Scientist: The starting design is a nanobody against a calcineurin-like phosphoesterase domain-containing protein from Bacteroidota, possibly just one domain of it.

Target: MIAGKTKFLCLNTNALESDYSNPVPDFSFIEQERQKDITRFEQTVVVMHARPTSDQFNNNVASVFQYSIKQFPNLLYCTNGHDHIYQKEDIFKDGIIYYGTPNIGKRQFLIFTITKDHYTHELVSY

Starting nanobody: DVQLVESGGGLVQPGGSLRLSCAASESNFRYKIMAWYRQGPGEQRELVAVIFPSGNAWYADSVKGRFTISRDNAKNMVYLLMSNLRPEDTAVYYCNRFLGRPWGQGTQVTVSS

In silico complex, binder last:
């Protein structure tokens, strides 16, 4: 999905859905999306279910996943659900921050404000 | 049916070099993510290198700076150039689609003085 000049790469990363015919993460899909619409976006945000190091992520391929998403133009940050808590971590110590989204039941949400080459985030309680 | 024929293995001294080749009878080869794996004596098969359709490559930490994966889409070939070989690189080397099956016969690389 492209909004403005930002591509939102939405990925299934739940390894419980993986098999030999339908691998998760789907690296062929990631590569197709990297080559698609290359003139329509200048920066990238990755949205996923389970994050690397989670027990439901296929951690045997975590470094290939990191490499794959870093091939996208100007990867700003990643977000994940699944864990239902607010988290902020530079998982691979490469400057890319993974933000875990809070559970709506905790009356919290994240707002990201994206500009060219930059972003800010805010955890909002209500 | 997919067929994978690995070749170019052999006996080499530590510090030496080898170039492995893989002929793949894979339909739409140029769109596939390809990889080299290896299996040492009594060990599980491990991922060594991955090459994307773009030519971009990922390497395991144990081989970074010493190995180079490449592809020739016109010939349906994948290559692994191995330099500065160490005894720990002794293994049967296999090529395949990344996370793919089935396996070929592999090619033996032996690094010993």
């Amino acid at each position: 999905m492209i909004a403005g000049k930002t591509k939102f790469l939405c990925l299934n990363t739940n390894a419980l859905e993986s098999d030999y015919s339908n691998p998760v993460p789907d690296f062929s899909f990631i590569e197709q999306e990297r080559q698609k619409d290359i003139t329509r976006f200048e920066q990238t945000v990755v949205v996923m279910h389970a994050r690397p190091t989670s027990d439901q992520f296929n951690n045997n391929v975590a470094s290939v996943f990191q490499y794959s998403i870093k091939q996208f133009p100007n990867l700003l940050y990643c977000t994940n659900g699944h864990d239902h808590i607010y988290q902020k971590e530079d998982i691979f110590k490469d400057g890319i921050i993974y933000y875990g989204t809070p559970n709506i039941g905790k009356r919290q949400f994240l707002i990201f404000t994206i500009t060219k080459d930059h972003y800010t985030h805010e955890l909002v309680s209500y | 049916d997919v067929q994978l024929v690995e070749s170019g293995g052999g006996l080499v001294q530590p510090g030496g070099s080898l170039r492995l080749s893989c002929a793949a009878s894979e339909s739409n080869f140029r769109y596939k993510i390809m990889a080299w794996y290896r299996q040492g004596p009594g060990e599980q098969r491990e991922l060594v290198a991955v090459i994307f359709p773009s030519g971009n490559a990922w390497y395991a930490d144990s081989v970074k700076g010493r190995f180079t994966i490449s592809r020739d889409n016109a010939k349906n070939m994948v290559y692994l150039l191995m330099s500065n070989l160490r005894p720990e690189d002794t293994a049967v080397y296999y090529c395949n689609r990344f996370l793919g099956r089935p396996w070929g016969q592999g090619t033996q690389v032996t690094v010993s003085s």

How does it sit?

Colleague: Mostly against helices. Numbering sequentially along each chain, the binder's CDR1 puts Ile33 on the target's Phe27. In CDR2, Phe52 and Pro53 meet the target's Glu31, while Phe52, Asn56, Ala57 and Trp58 gather around its Tyr67. In CDR3, Phe98 and Leu99 cover the target's Phe27, and Arg101 reaches its Tyr20, in a loop. Every structure and outcome here is a computed prediction, with nothing measured in a lab.

Scientist: With that as the parent, what does swapping the binder's phenylalanine 52 to arginine do?

Colleague: It is predicted to impair binding severely. The ring lay against the target's Glu31 and Tyr67, and the mutant cannot be placed reliably. Arginine could in principle pair with glutamate, but apparently that is no substitute for the ring.

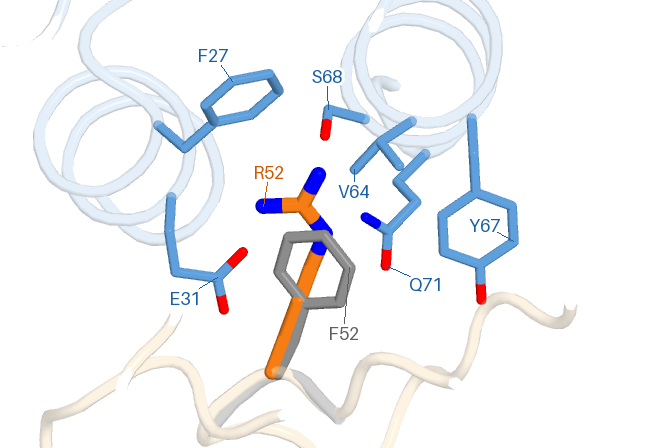
Phenylalanine 52 to arginine, overlaid on the parent's pose near Glu31 and Tyr67, with the old side chain gray, the new one orange and target residues blue. Throughout, dashed lines are the polar contacts of just the one model drawn; the discussion ignores those that don't recur across predictions.

Scientist: And phenylalanine 52 to isoleucine?

Colleague: Far inferior by the score, again without a dependable pose. Isoleucine is hydrophobic too, so the ring's size or flat shape may be what matters.

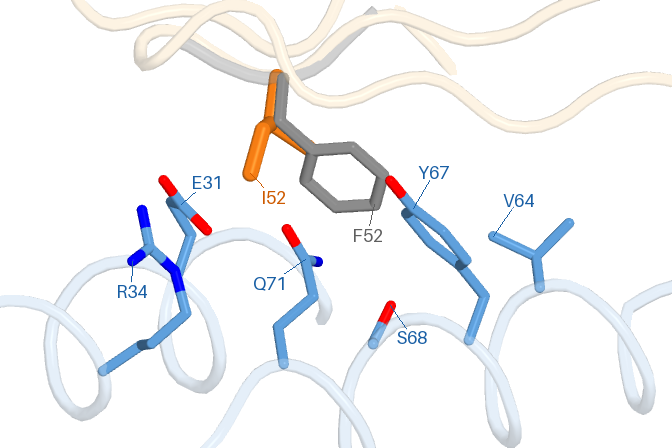
Phenylalanine 52 to isoleucine, overlaid on the parent's pose near the target's Glu31 and Tyr67.

Scientist: What about proline 53 to leucine?

Colleague: That is computed to be neutral. Leucine touches the target's Glu31 as proline does, so proline's rigidity seems dispensable. The parent stays.

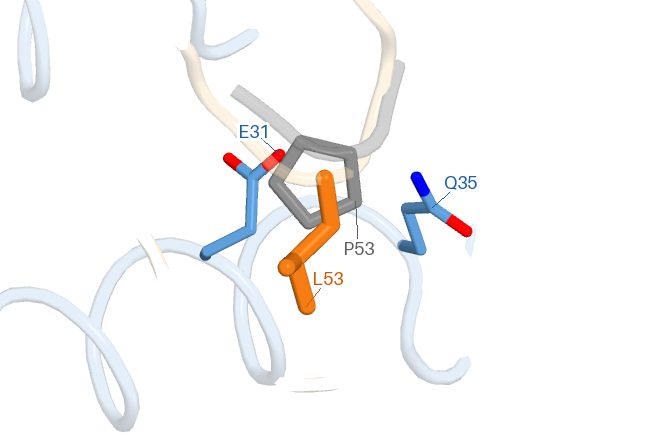
Proline 53 to leucine, beside the target's Glu31 and Gln35.

Scientist: Suppose we combine asparagine 56 to threonine with phenylalanine 98 to leucine.

Colleague: The pair is computed to be strongly unfavorable. In the parent, Asn56 touches the target's Tyr67 and hydrogen-bonds to its Gln71, while Phe98 covers its Phe27, Val61 and Val64. The mutant has no trustworthy pose, and this result alone cannot assign blame.

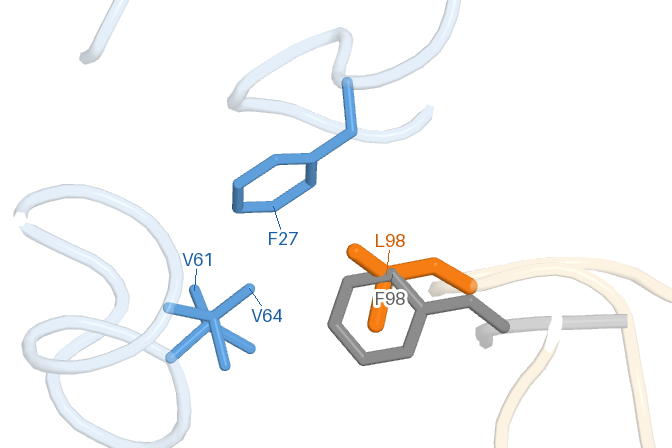
Phenylalanine 98 to leucine, with the target's Phe27, Val61 and Val64.

Scientist: How does isoleucine 33 to serine fare?

Colleague: It is predicted to impair binding. Isoleucine rests on the target's Phe27, whereas serine keeps no consistent contact, and the binder's Phe52 also leaves Glu31. A small polar group is probably a poor cover for that ring.

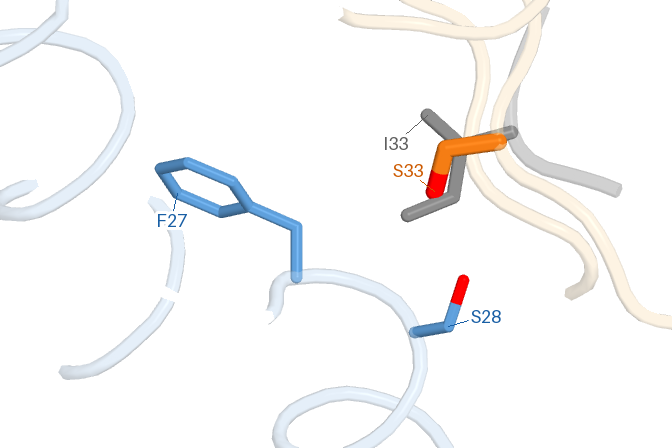
Isoleucine 33 to serine, near the target's Phe27 and Ser28.

Scientist: Tryptophan 58 to phenylalanine?

Colleague: Level with the parent by the score. Both side chains lie against the target's Ser63, Val64 and Tyr67, suggesting that a single ring suffices.

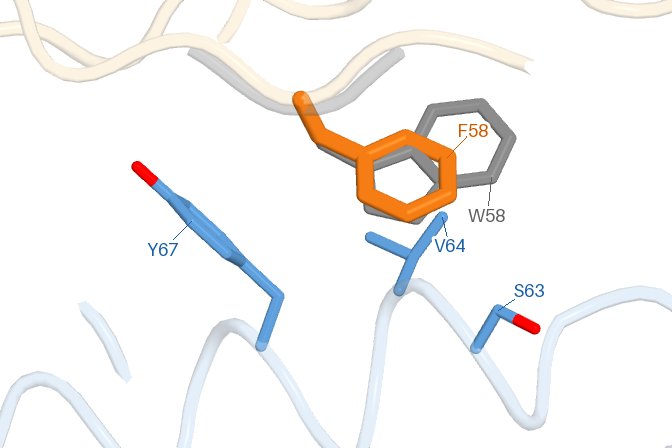
Tryptophan 58 to phenylalanine, with the target's Ser63, Val64 and Tyr67.

Scientist: What if phenylalanine 52 to valine comes with phenylalanine 98 to leucine?

Colleague: Binding is predicted to be greatly impaired. Both rings go, one from the target's Glu31 and Tyr67, the other from its Phe27 and neighboring valines, and no convincing pose remains. The earlier swaps at 52 make valine a suspect, though it isn't isolated.

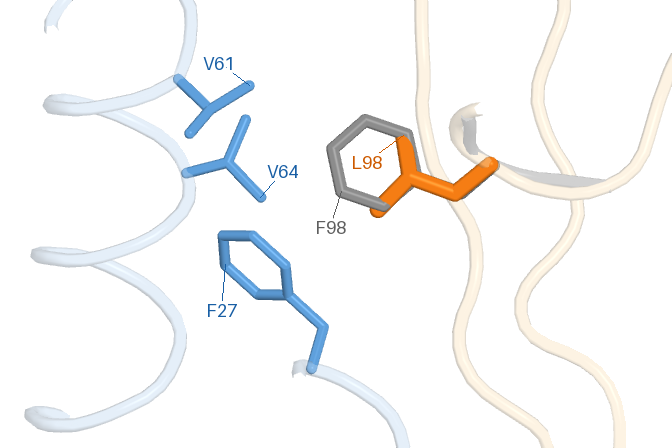
Phenylalanine 98 to leucine, overlaid on the parent's pose by the target's Phe27, Val61 and Val64.

Scientist: And arginine 101 to isoleucine?

Colleague: Predicted binding is about unchanged. Arginine both touches and hydrogen-bonds to the target's Tyr20, and isoleucine keeps only the touch. Neither the charge nor that bond appears essential.

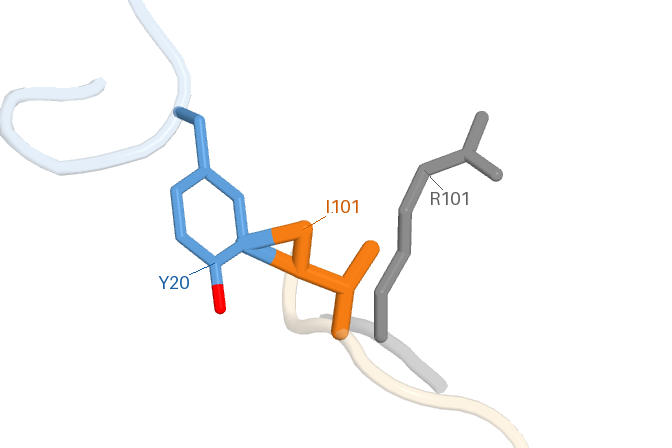
Arginine 101 to isoleucine, beside the target's Tyr20.

Scientist: What happens with asparagine 56 to phenylalanine?

Colleague: It is far inferior by the score. Asparagine fits against the target's Tyr67 and Gln71, but the mutant finds no credible placement. Perhaps a rigid ring is too bulky there.

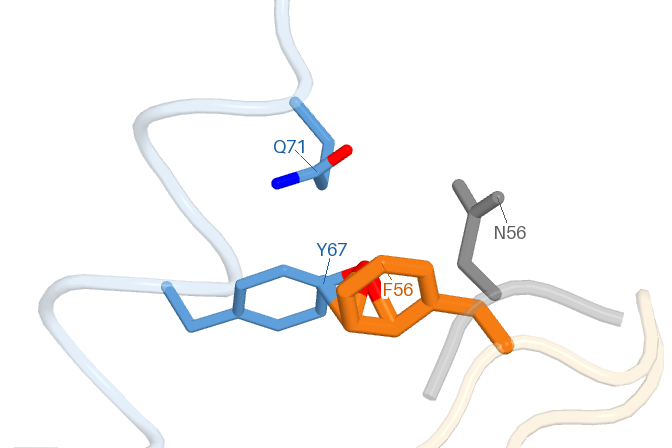
Asparagine 56 to phenylalanine, near the target's Tyr67 and Gln71.

Scientist: And asparagine 56 to glycine?

Colleague: That one is computed to be neutral. Glycine only grazes the target's Tyr67 and gives up the hydrogen bond to Gln71. The binder's Phe52 loses Glu31, while its Trp58 gains a hydrogen bond to the target's Ser63, which may compensate.

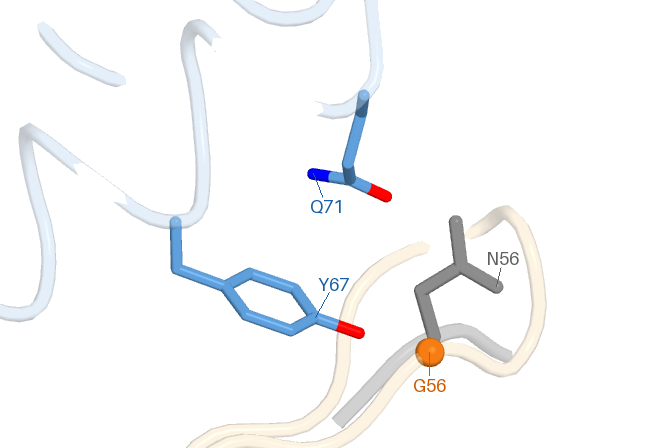
Asparagine 56 to glycine, near the target's Tyr67 and Gln71.

Scientist: How about proline 53 to leucine plus arginine 101 to tyrosine?

Colleague: The score puts it on a par with the parent. Leucine keeps the contact with the target's Glu31, and tyrosine lies against its Tyr20 without arginine's hydrogen bond. Both positions look tolerant.

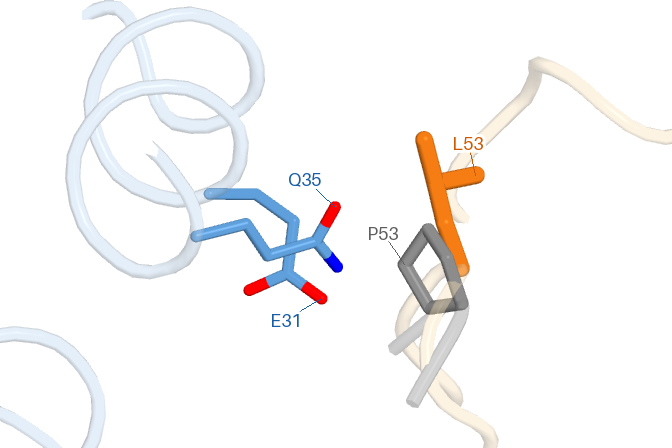
Proline 53 to leucine, with the target's Glu31 and Gln35.

Scientist: Phenylalanine 52 to leucine?

Colleague: It is computed to be highly unfavorable, and the pose becomes uncertain. Like isoleucine, leucine offers hydrophobic bulk without a flat face, which strengthens the case for an aromatic ring by the target's Glu31 and Tyr67.

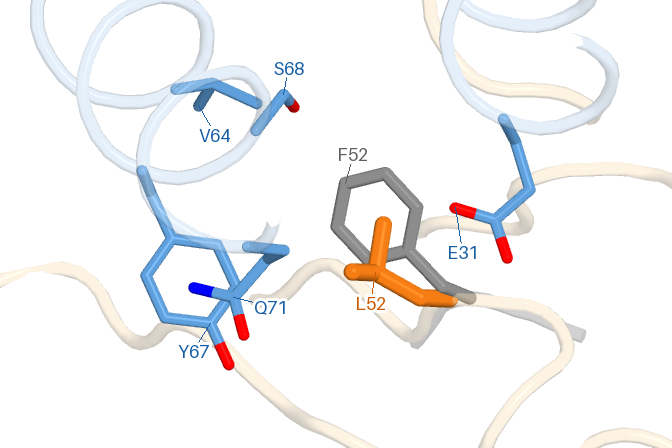
Phenylalanine 52 to leucine, near the target's Glu31, Val64 and Tyr67.

Scientist: What does phenylalanine 98 to leucine do alone?

Colleague: It is predicted to leave binding much the same. Leucine holds the target's Phe27 but lets go of Val61 and Val64. The binder's Val50 picks up Val64, and its Phe52 loses Glu31. So the two earlier double mutants probably suffer from Thr56 and Val52, either alone or in combination with this leucine.

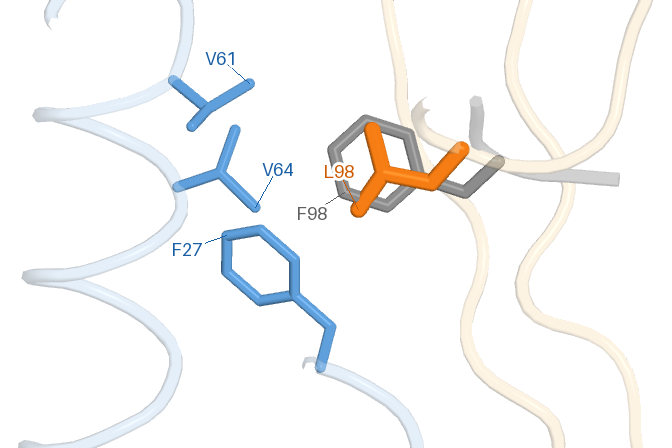
Phenylalanine 98 to leucine, against the target's Phe27, Val61 and Val64.

Scientist: And phenylalanine 98 to methionine with arginine 101 to leucine?

Colleague: That mutant is inferior by the score. Methionine keeps phenylalanine's target partners, and leucine still touches Tyr20, hydrogen-bonding to it through the backbone. Elsewhere, the binder's Phe52 loses Glu31, and its Ala57 loses a backbone hydrogen bond to the target's Tyr67. The first loss also occurs in neutral mutants, so the second may matter more, but neither swap can be singled out.

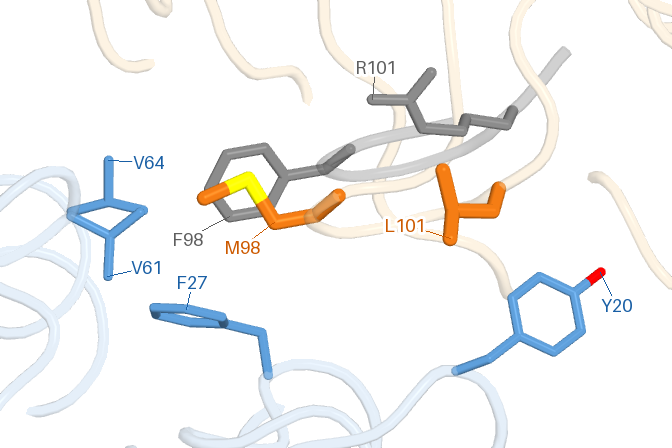
Phenylalanine 98 to methionine and arginine 101 to leucine, with the target's Tyr20, Phe27, Val61 and Val64.

Scientist: What about isoleucine 33 to valine together with serine 54 to asparagine?

Colleague: They are computed to make little difference. Valine retains the target's Phe27 and adds Glu31. Serine only brushes the target, whereas asparagine hydrogen-bonds to its Gln71. The binder's Tyr31 gains Gln35, its Val50 gains Val64, and its Phe52 trades Glu31 for Ser68. Extra contacts need not mean a better design, and the parent stays.

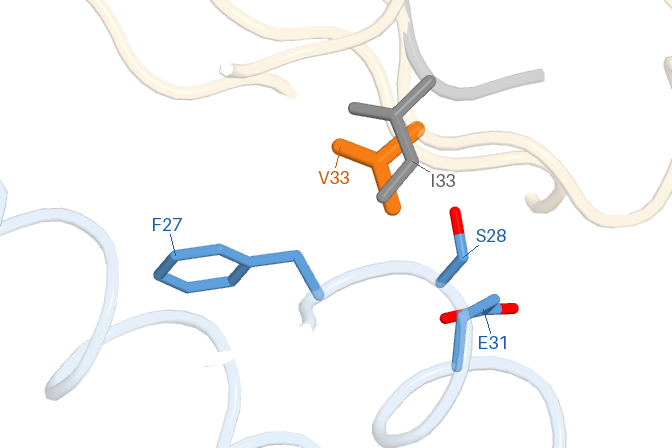
Isoleucine 33 to valine, with the target's Phe27, Ser28 and Glu31.

Scientist: Isoleucine 33 to threonine?

Colleague: It is computed to be unfavorable. Threonine only skims the target's Phe27 and Ser28, where isoleucine sits firmly on Phe27. It resembles valine with a hydroxyl replacing a methyl, so, taken with serine, this suggests the position needs a nonpolar side chain.

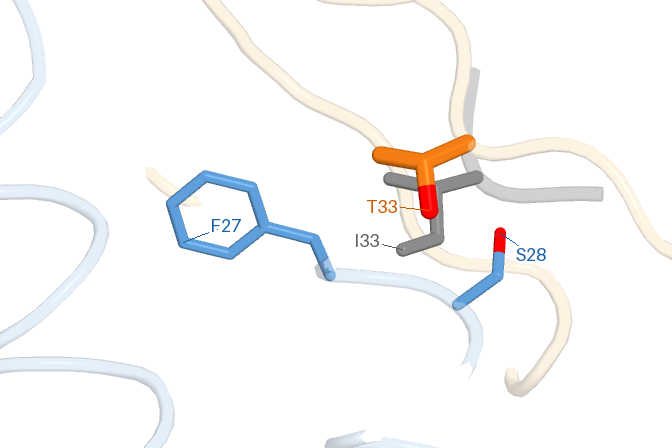
Isoleucine 33 to threonine, near the target's Phe27 and Ser28.

Scientist: And asparagine 56 to leucine?

Colleague: It is predicted to improve binding, and this mutant becomes the parent. Leucine gives up the Tyr67 contact and the hydrogen bond, and instead lies against the target's Arg34 and Gln71. Their side chains have nonpolar stretches that leucine may cover well. Shape probably counts too: leucine branches where asparagine does, unlike threonine, and is smaller than phenylalanine, while glycine neither fills nor crowds the space.

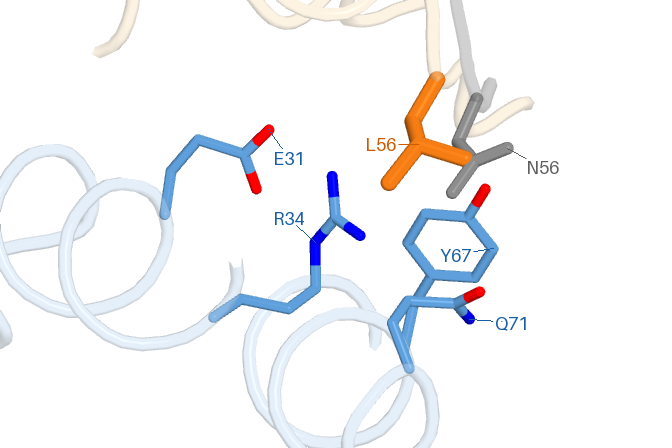
Asparagine 56 to leucine, among the target's Glu31, Arg34, Tyr67 and Gln71.

Scientist: On that parent, what about tryptophan 58 to tyrosine with leucine 99 to glutamine?

Colleague: The mutant is superior by the score, so both swaps are kept. Tyrosine preserves the contacts with the target's Ser63, Val64 and Tyr67 and adds a hydrogen bond to Ser63. Leucine 99 touches the target's Phe27 and Val61 in this parent, and glutamine keeps only Val61. Meanwhile the binder's Phe52 gains Phe27, and its Ser54 and Leu56 settle against Glu31. The new bond or that rearrangement could help, but the credit cannot be divided between the swaps.

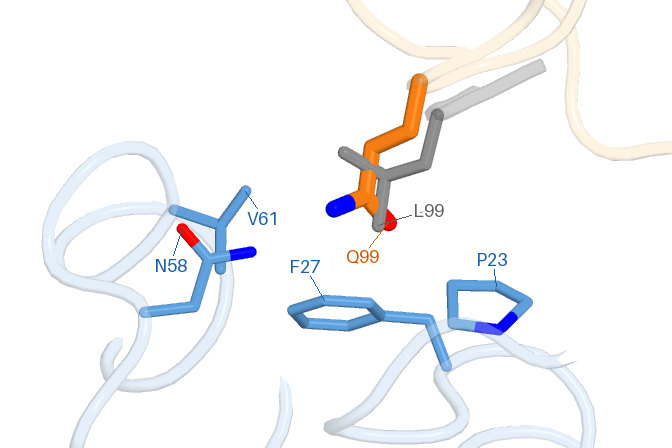
Leucine 99 to glutamine, near the target's Pro23, Phe27, Asn58 and Val61.

Scientist: Which design is best overall?

Colleague: That one, carrying Leu56, Tyr58 and Gln99. It is far superior to the start by the score, although its predicted interface is only moderately confident.

Final nanobody: DVQLVESGGGLVQPGGSLRLSCAASESNFRYKIMAWYRQGPGEQRELVAVIFPSGLAYYADSVKGRFTISRDNAKNMVYLLMSNLRPEDTAVYYCNRFQGRPWGQGTQVTVSS

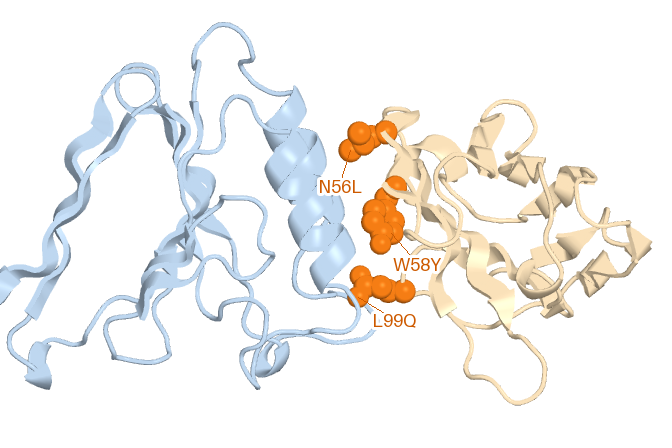
The whole final complex, with the target pale blue, the binder pale orange and the side chains that differ from the start as orange spheres.

Scientist: So what does this target want from a binder?

Colleague: The predictions favor nonpolar cover for the target's Phe27 and the helical face bearing Val64 and Tyr67. On the binder, that means phenylalanine at 52, a hydrophobic residue such as isoleucine at 33, and phenylalanine at 98, where leucine is also tolerated. They favor leucine at 56, which ends up against the target's Glu31, Tyr67 and Gln71, next to Ala57's backbone bond to Tyr67. An aromatic ring suits 58, with tyrosine able to hydrogen-bond to the target's Ser63, though its benefit appears only alongside Gln99. Positions 53 and 101 are more forgiving. The swaps to avoid, by these predictions, are aliphatic residues or arginine at 52, small polar residues at 33, phenylalanine and possibly threonine at 56, and Met98 paired with Leu101.